Interviewer: The target is a DUF4296 domain-containing protein from Fibrella, possibly just one domain of it: MIRQLALFLCVGLLFAQCGSGKNELGDAPANLIPPNKMADLLTDIHLAEARVAKLNIGNSDSASIVFKRLQGKIFAKAQVDTSAYAKSYVYYSSHPSELAGIYEQVIEKLKTGQQKKEEELRKNPPKRPMI

The starting minibinder is: SEADRLIAELRRLVEESQERRERGEDIDREAFRRMVEVIIRLGERPEESERAGRVARRLEDIARDPDVDLLPYFLVIPGLLPVVMTDAAIARSQ

Here is the predicted structure of the unmutated complex.
């Protein structure tokens, strides 16, 4: 495995020498999604994935199409493009303290969303009980 | 080491749970609790290595309610893998 280690070092040095890239090399992306907005997006994405899973579509290509449509609506609502989301996720994945904080917010947002839904049902029960 | 065994168990449980989700199955609540327990145990040295453990303790509280649907919460666990690996590495260096 000594040759494999040397190859890793050479590849790492080559990446360090490629300095002609955009303004995002080695730093936070210019369009970094702020932690609270990232937590909102992840919350909506997790809910969308759970919804698609429960539909039990049975065909992975069809399930992927449904999920991509939901994800597109999530990004459009948030005014975020796919590239900004992907680059922000990579950034936070290399910053464990920030990523953990984002996921604490995701859990709280999931809890709060469930509580609001339950409260809404109590305040606005179905209006047409024909029984 | 114990940490290596726990990390391997966590990866296996996450993979199995993702396969169940892809098949449209609900998350196995016992598997969810075990994944959370493993993350907490990996962070037992809390001074500098408990970032994932704080998140996992919140998931533990959520899972105590048998009426809560765990599927939306499950995806937090694979999302935490970068944090889990960093916490484990810090714990091993101490």
């Amino acid at each position: 495995m000594i040759r494999q280690l040397a190859l890793f070092l050479c590849v790492g040095l080559l990446f360090a020498q490629c300095g002609s890239g955009k303004n995002e090399l080695g730093d936070a992306p210019a369009n970094l999604i702020p932690p609270n907005k990232m937590a909102d997006l992840l919350t909506d994405i997790h809910l969308a994935e759970a919804r698609v899973a429960k539909l039990n579509i049975g065909n992975s290509d069809s399930a992927s199409i449904v999920f991509k449509r939901l994800q597109g609506k999530i990004f459009a609502k948030a005014q975020v493009d796919t590239s900004a989301y992907a680059k922000s996720y990579v950034y936070y994945s290399s910053h464990p303290s920030e990523l953990a904080g984002i996921y604490e917010q995701v859990i709280e947002k999931l809890k709060t969303g469930q509580q609001k839904k339950e409260e809404e049902l109590r305040k606005n029960p179905p209006k047409r009980p024909m029984i | 080491s114990e940490a290596d065994r726990l990390i391997a168990e966590l990866r296996r449980l996450v993979e199995e749970s993702q396969e169940r989700r892809e098949r449209g199955e609900d998350i196995d609540r016992e598997a969810f609790r075990r994944m959370v327990e493993v993350i907490i145990r990996l962070g037992e040295r809390p001074e500098e290595s408990e970032r994932a453990g704080r998140v996992a303790r919140r998931l533990e509280d959520i899972a105590r309610d048998p009426d809560v649907d765990l599927l939306p919460y499950f995806l937090v666990i694979p999302g935490l893998l970068p944090v889990v690996m960093t916490d484990a590495a810090i714990a091993r260096s101490q």

Designer: All structures and effects on binding here are a model's predictions, presumably reasonable guesses, but not measurements.

Interviewer: In the first trial, would you expect T86K to help engagement? The binder's T86, in its fourth helix, rests against the target's P96.

Designer: No, it should hinder engagement badly. Lysine still touches P96, but binder P82 loses target L99. A long, charged side chain may fit poorly here.

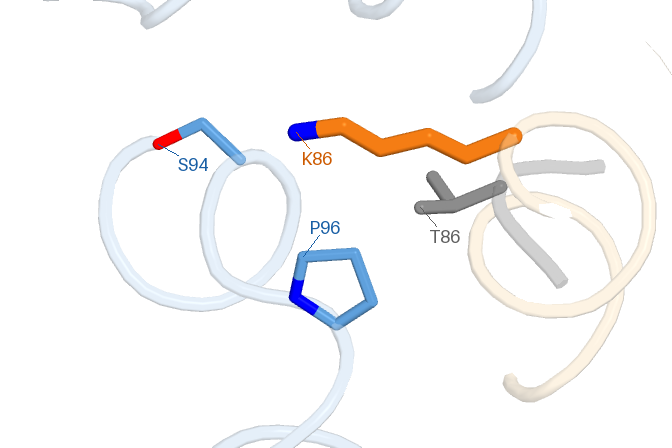
T86K near target S94 and P96, with the old side chain gray, the new one orange and target residues blue. Each close-up shows one of several predicted models, with close polar atoms joined by dashes; the text counts only contacts that most of the models share.

Interviewer: Binder V83, in the same helix, packs against target P96 and L99. Does V83A improve affinity?

Designer: No, predicted affinity drops sharply. Alanine only grazes P96, and binder R54 loses its salt bridge to target E104. Valine's methyl groups probably fill space that alanine leaves empty.

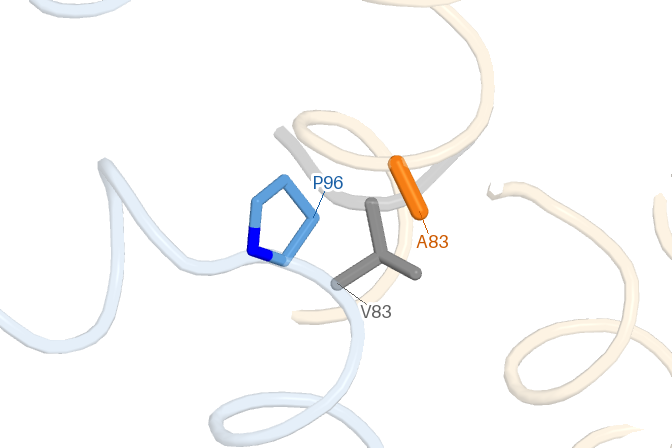
V83A beside target P96.

Interviewer: In the binder's third helix, R51 touches target P96 and hydrogen-bonds to S97. Would R51I bind any differently from the working design?

Designer: Essentially no differently, by prediction. Isoleucine lies against S97 without the hydrogen bond, so that bond seems dispensable. R51 stays.

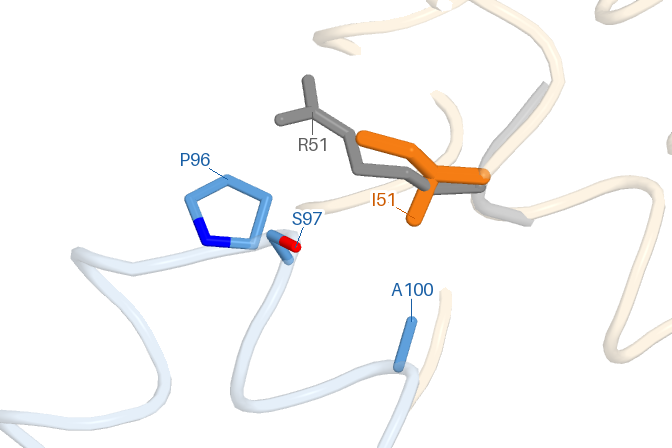
R51I with target P96, S97 and A100.

Interviewer: Back at the binder's valine on target P96 and L99, what happens to affinity with V83F?

Designer: Predicted affinity falls steeply, and the model cannot place the binder with confidence. The ring may be too large for a site that valine fits.

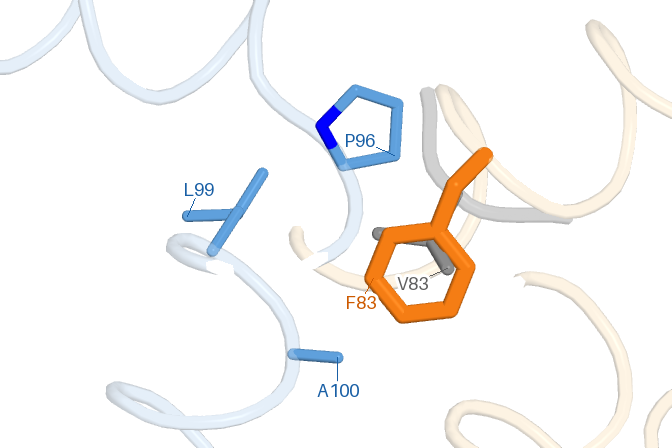
V83F laid onto the earlier pose, near target P96, L99 and A100.

Interviewer: Binder L59, in the third helix, leans on target I107. How does binding shift, if at all, with L59A?

Designer: It shifts far downward in the prediction. Alanine still reaches I107, but nearby contacts rearrange, bringing binder R58 close to the similarly charged target K111. Leucine's bulk probably helps seat this helix.

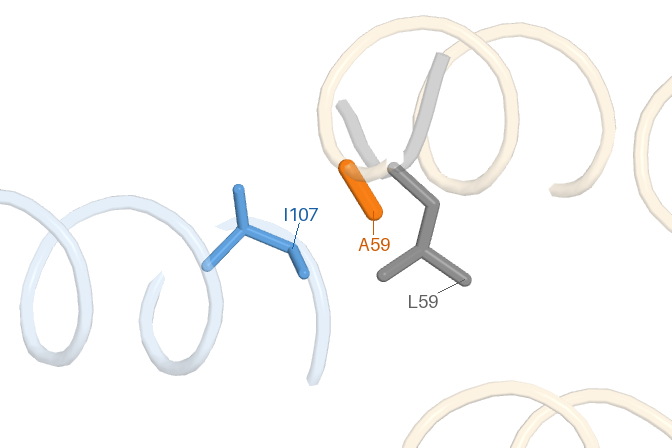
L59A against target I107.

Interviewer: Binder R58 touches target I107 and forms a salt bridge with E108. Would you expect R58Q to help?

Designer: No, it should weaken engagement considerably. Glutamine keeps the I107 contact but, being neutral, cannot form the salt bridge, which likely explains the loss.

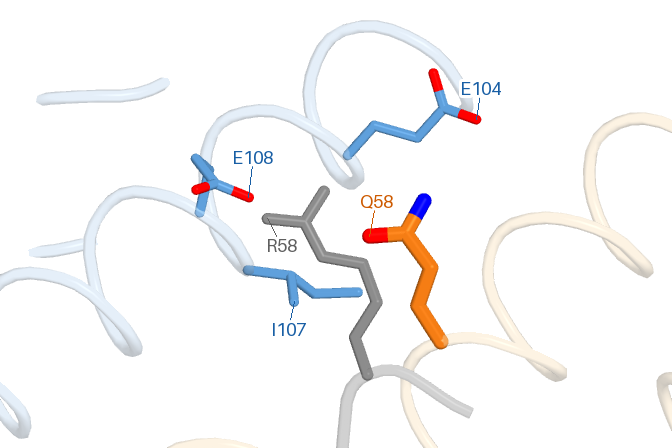
R58Q with target E104, I107 and E108.

Interviewer: Binder V55, a turn away, sits on target A100 and E104. Can you tell me whether V55F improves affinity?

Designer: Computed affinity drops a long way. Phenylalanine keeps both contacts and reaches target I107, which binder R58 no longer touches. The ring may simply crowd out its neighbour.

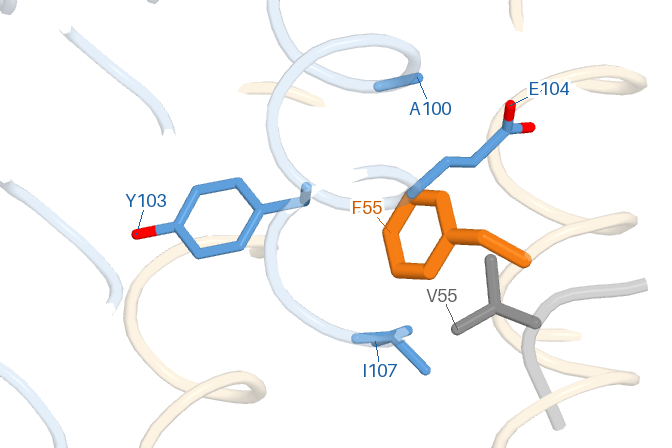
V55F with target A100, Y103, E104 and I107.

Interviewer: Would V83Y, replacing the valine against target P96 and L99, change how the binder holds on?

Designer: Yes, it is predicted to bind far more weakly, with no reliable placement. Alanine and both aromatics fare poorly, suggesting a narrow size preference around valine.

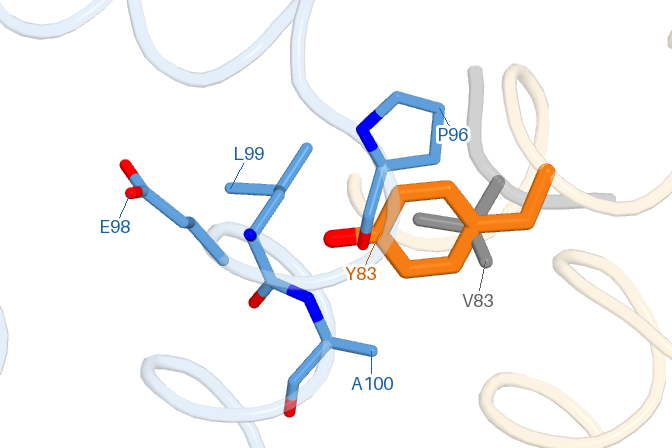
V83Y laid onto the earlier pose, near target P96, E98, L99 and A100.

Interviewer: Binder G79, in the fourth helix, only brushes target Y89, L99 and Y103. What happens to affinity with G79I?

Designer: Modelled affinity falls heavily. Isoleucine meets L99 and Y103, but binder L80 loses Y103, while P82 and V83 lose L99. The added side chain seems to prop its neighbours away.

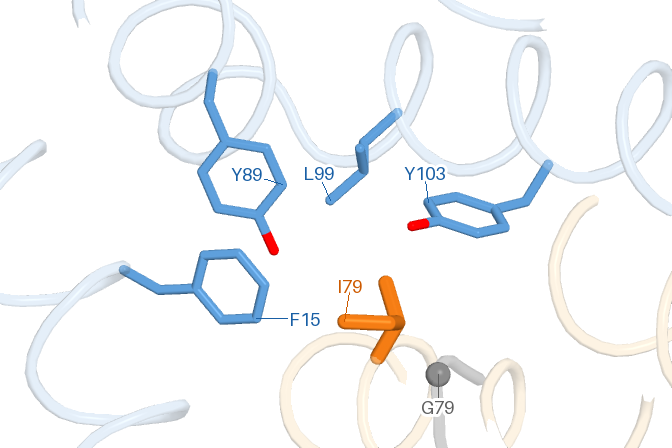
G79I with target F15, Y89, L99 and Y103.

Interviewer: Binder P72 nestles among target L47, A50 and L110. How does binding shift with P72Y?

Designer: Sharply downward, the model predicts, and the binder's position becomes uncertain. Tyrosine may overfill this hydrophobic spot, and proline may also help shape the start of the fourth helix.

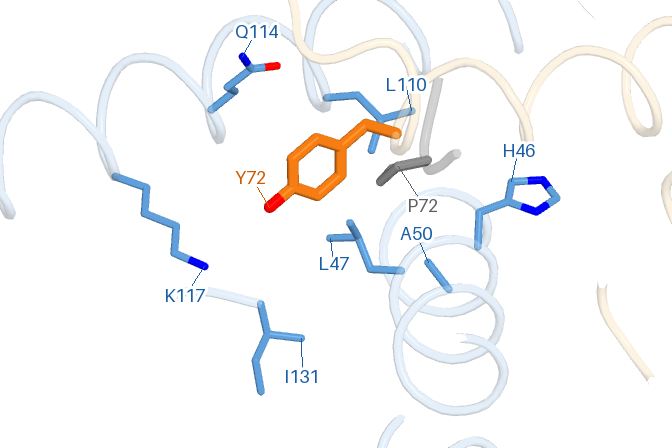
P72Y among target residues including L47, A50 and L110.

Interviewer: In the loop just before, binder D69 forms a salt bridge with target K54. Should D69Y help engagement?

Designer: No, it should hinder it severely, and no dependable binding arrangement emerges. Tyrosine has no negative charge to pair with the lysine, a plausible cause.

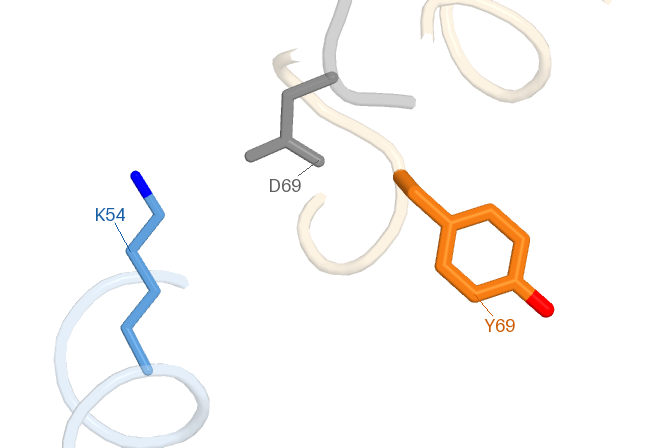
D69Y near target K54.

Interviewer: Returning to the binder's glycine that skims target Y89, L99 and Y103, does G79V improve affinity?

Designer: No, predicted affinity drops greatly. Valine contacts L99 and Y103, but binder L80 again loses Y103. Even this smaller branched side chain appears too much.

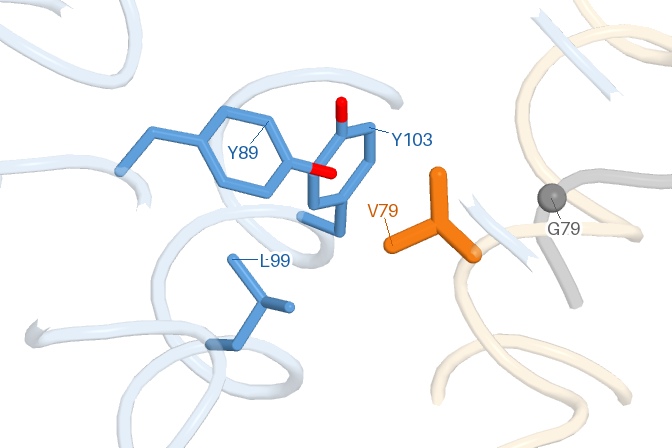
G79V with target Y89, L99 and Y103.

Interviewer: Binder P82, in the fourth helix, rests on target S93 and L99. Would P82V bind any differently?

Designer: Yes, more strongly, according to the prediction, so it becomes the working design. Valine keeps both contacts, while binder T86 gains a hydrogen bond to the backbone of target S93, and binder D87 reaches target P96. The salt bridge to target E104 passes from binder R54 to R51. Removing proline restores a backbone NH, which may let the helix settle more closely.

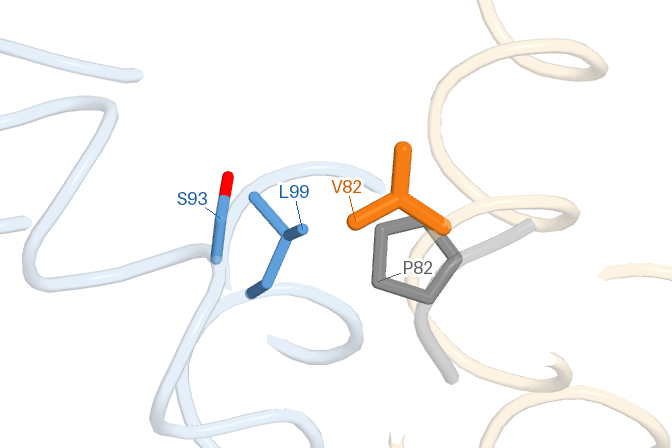
P82V with target S93 and L99.

Interviewer: With V82 in place, what happens to affinity when G79Y replaces the glycine near target Y89, L99 and Y103?

Designer: Expected affinity falls a great deal. Tyrosine touches target H46, Y89 and Y103, but binder L75 loses its backbone hydrogen bond to H46, and binder R51 its salt bridge. All the substitutions tried here suggest that glycine allows a close approach.

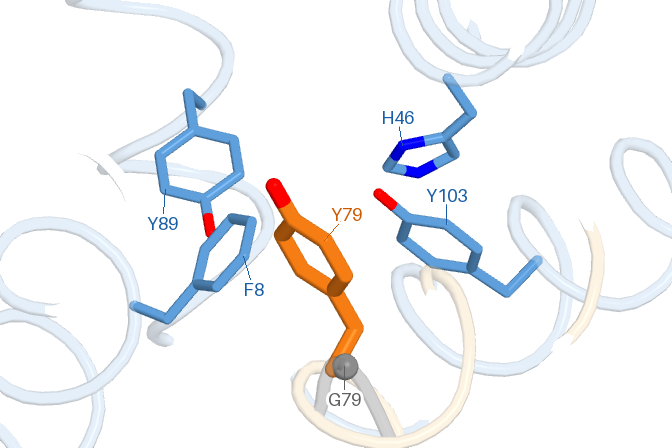
G79Y with target F8, H46, Y89 and Y103.

Interviewer: Binder T86 now touches target P96 and hydrogen-bonds to the S93 backbone. How does T86F shift binding?

Designer: Predicted binding shifts far downward. Phenylalanine contacts target L14, S94 and P96 but cannot make threonine's side-chain hydrogen bonds. Since lysine also fared poorly, small size probably matters too.

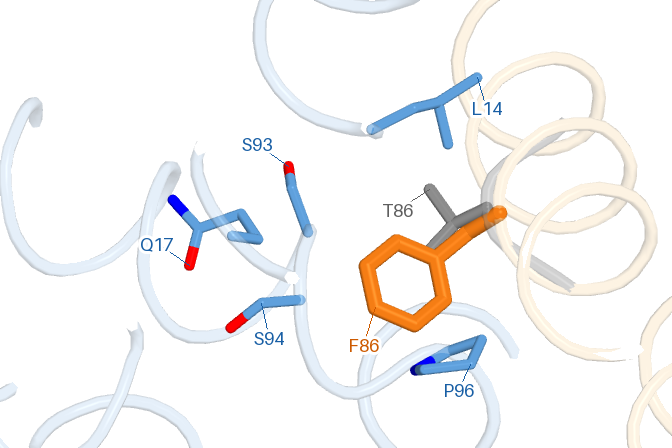
T86F with target L14, Q17, S93, S94 and P96.

Interviewer: Binder L75 lies against target H46 and E49, and its backbone hydrogen-bonds to H46. Would you expect L75N to help?

Designer: Yes, it should help, and it joins V82 in the working design. Asparagine stays against H46, without the backbone bond, and hydrogen-bonds to E49. An amide probably suits that acidic neighbour better than leucine does. The binder also shifts, with its L71 meeting target K54, so the new bond may be only part of the reason.

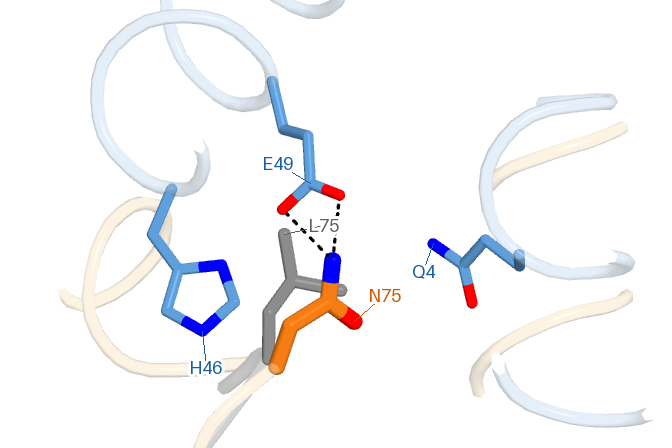
L75N with target Q4, H46 and E49.

Interviewer: Binder E48 sits in a loop with no lasting target contact. Does E48Q improve affinity?

Designer: No, predicted affinity is about steady. Glutamine makes no lasting contact either. Binder R51 loses its salt bridge to target E104, apparently at little cost. E48 stays.

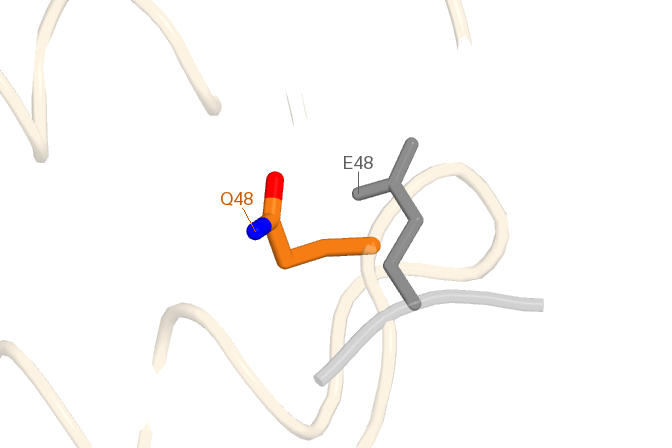
E48Q, with no target residue close enough to draw.

Interviewer: Which design comes out best overall?

Designer: The one carrying the mutations P82V and L75N, which is predicted to bind far better than the start, with a confidently modelled interface: SEADRLIAELRRLVEESQERRERGEDIDREAFRRMVEVIIRLGERPEESERAGRVARRLEDIARDPDVDLLPYFNVIPGLLVVVMTDAAIARSQ

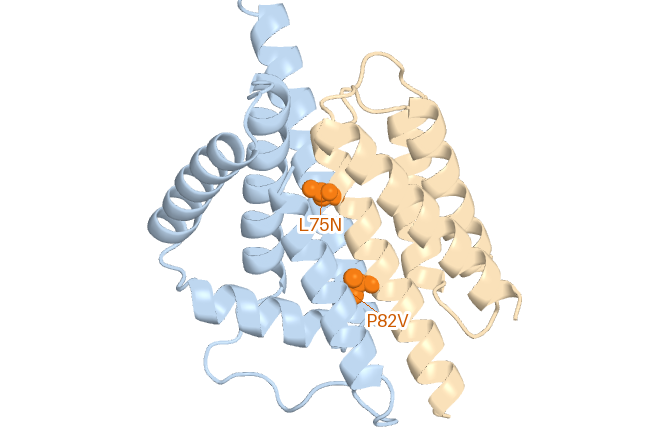
The final complex, with the target pale blue, the binder pale orange and the changed side chains as orange spheres.

Interviewer: What does this target want from a binder?

Designer: The predictions favor closely fitted side chains along the binder's third and fourth helices. That means valine at 82 and 83 against target L99, proline at 72 among target L47, A50 and L110, valine at 55 by target E104, and leucine at 59 on target I107. Binder Y73 and V76 also cover I107, though neither is varied.

Among polar residues, they favor binder N75 facing target E49, T86 by the target's S93 backbone, and D69 paired with target K54. Arginine is preferred to glutamine at 58, although its salt bridge to target E108 is absent from the final model. Binder positions 48 and 51 look more forgiving.

The predictions argue against replacing binder G79, trimming L59 or V83 to alanine, lysine at 86, and aromatic rings at 55, 69, 72, 83 or 86. Here, a side chain that reaches more of the target often does so at its neighbours' expense.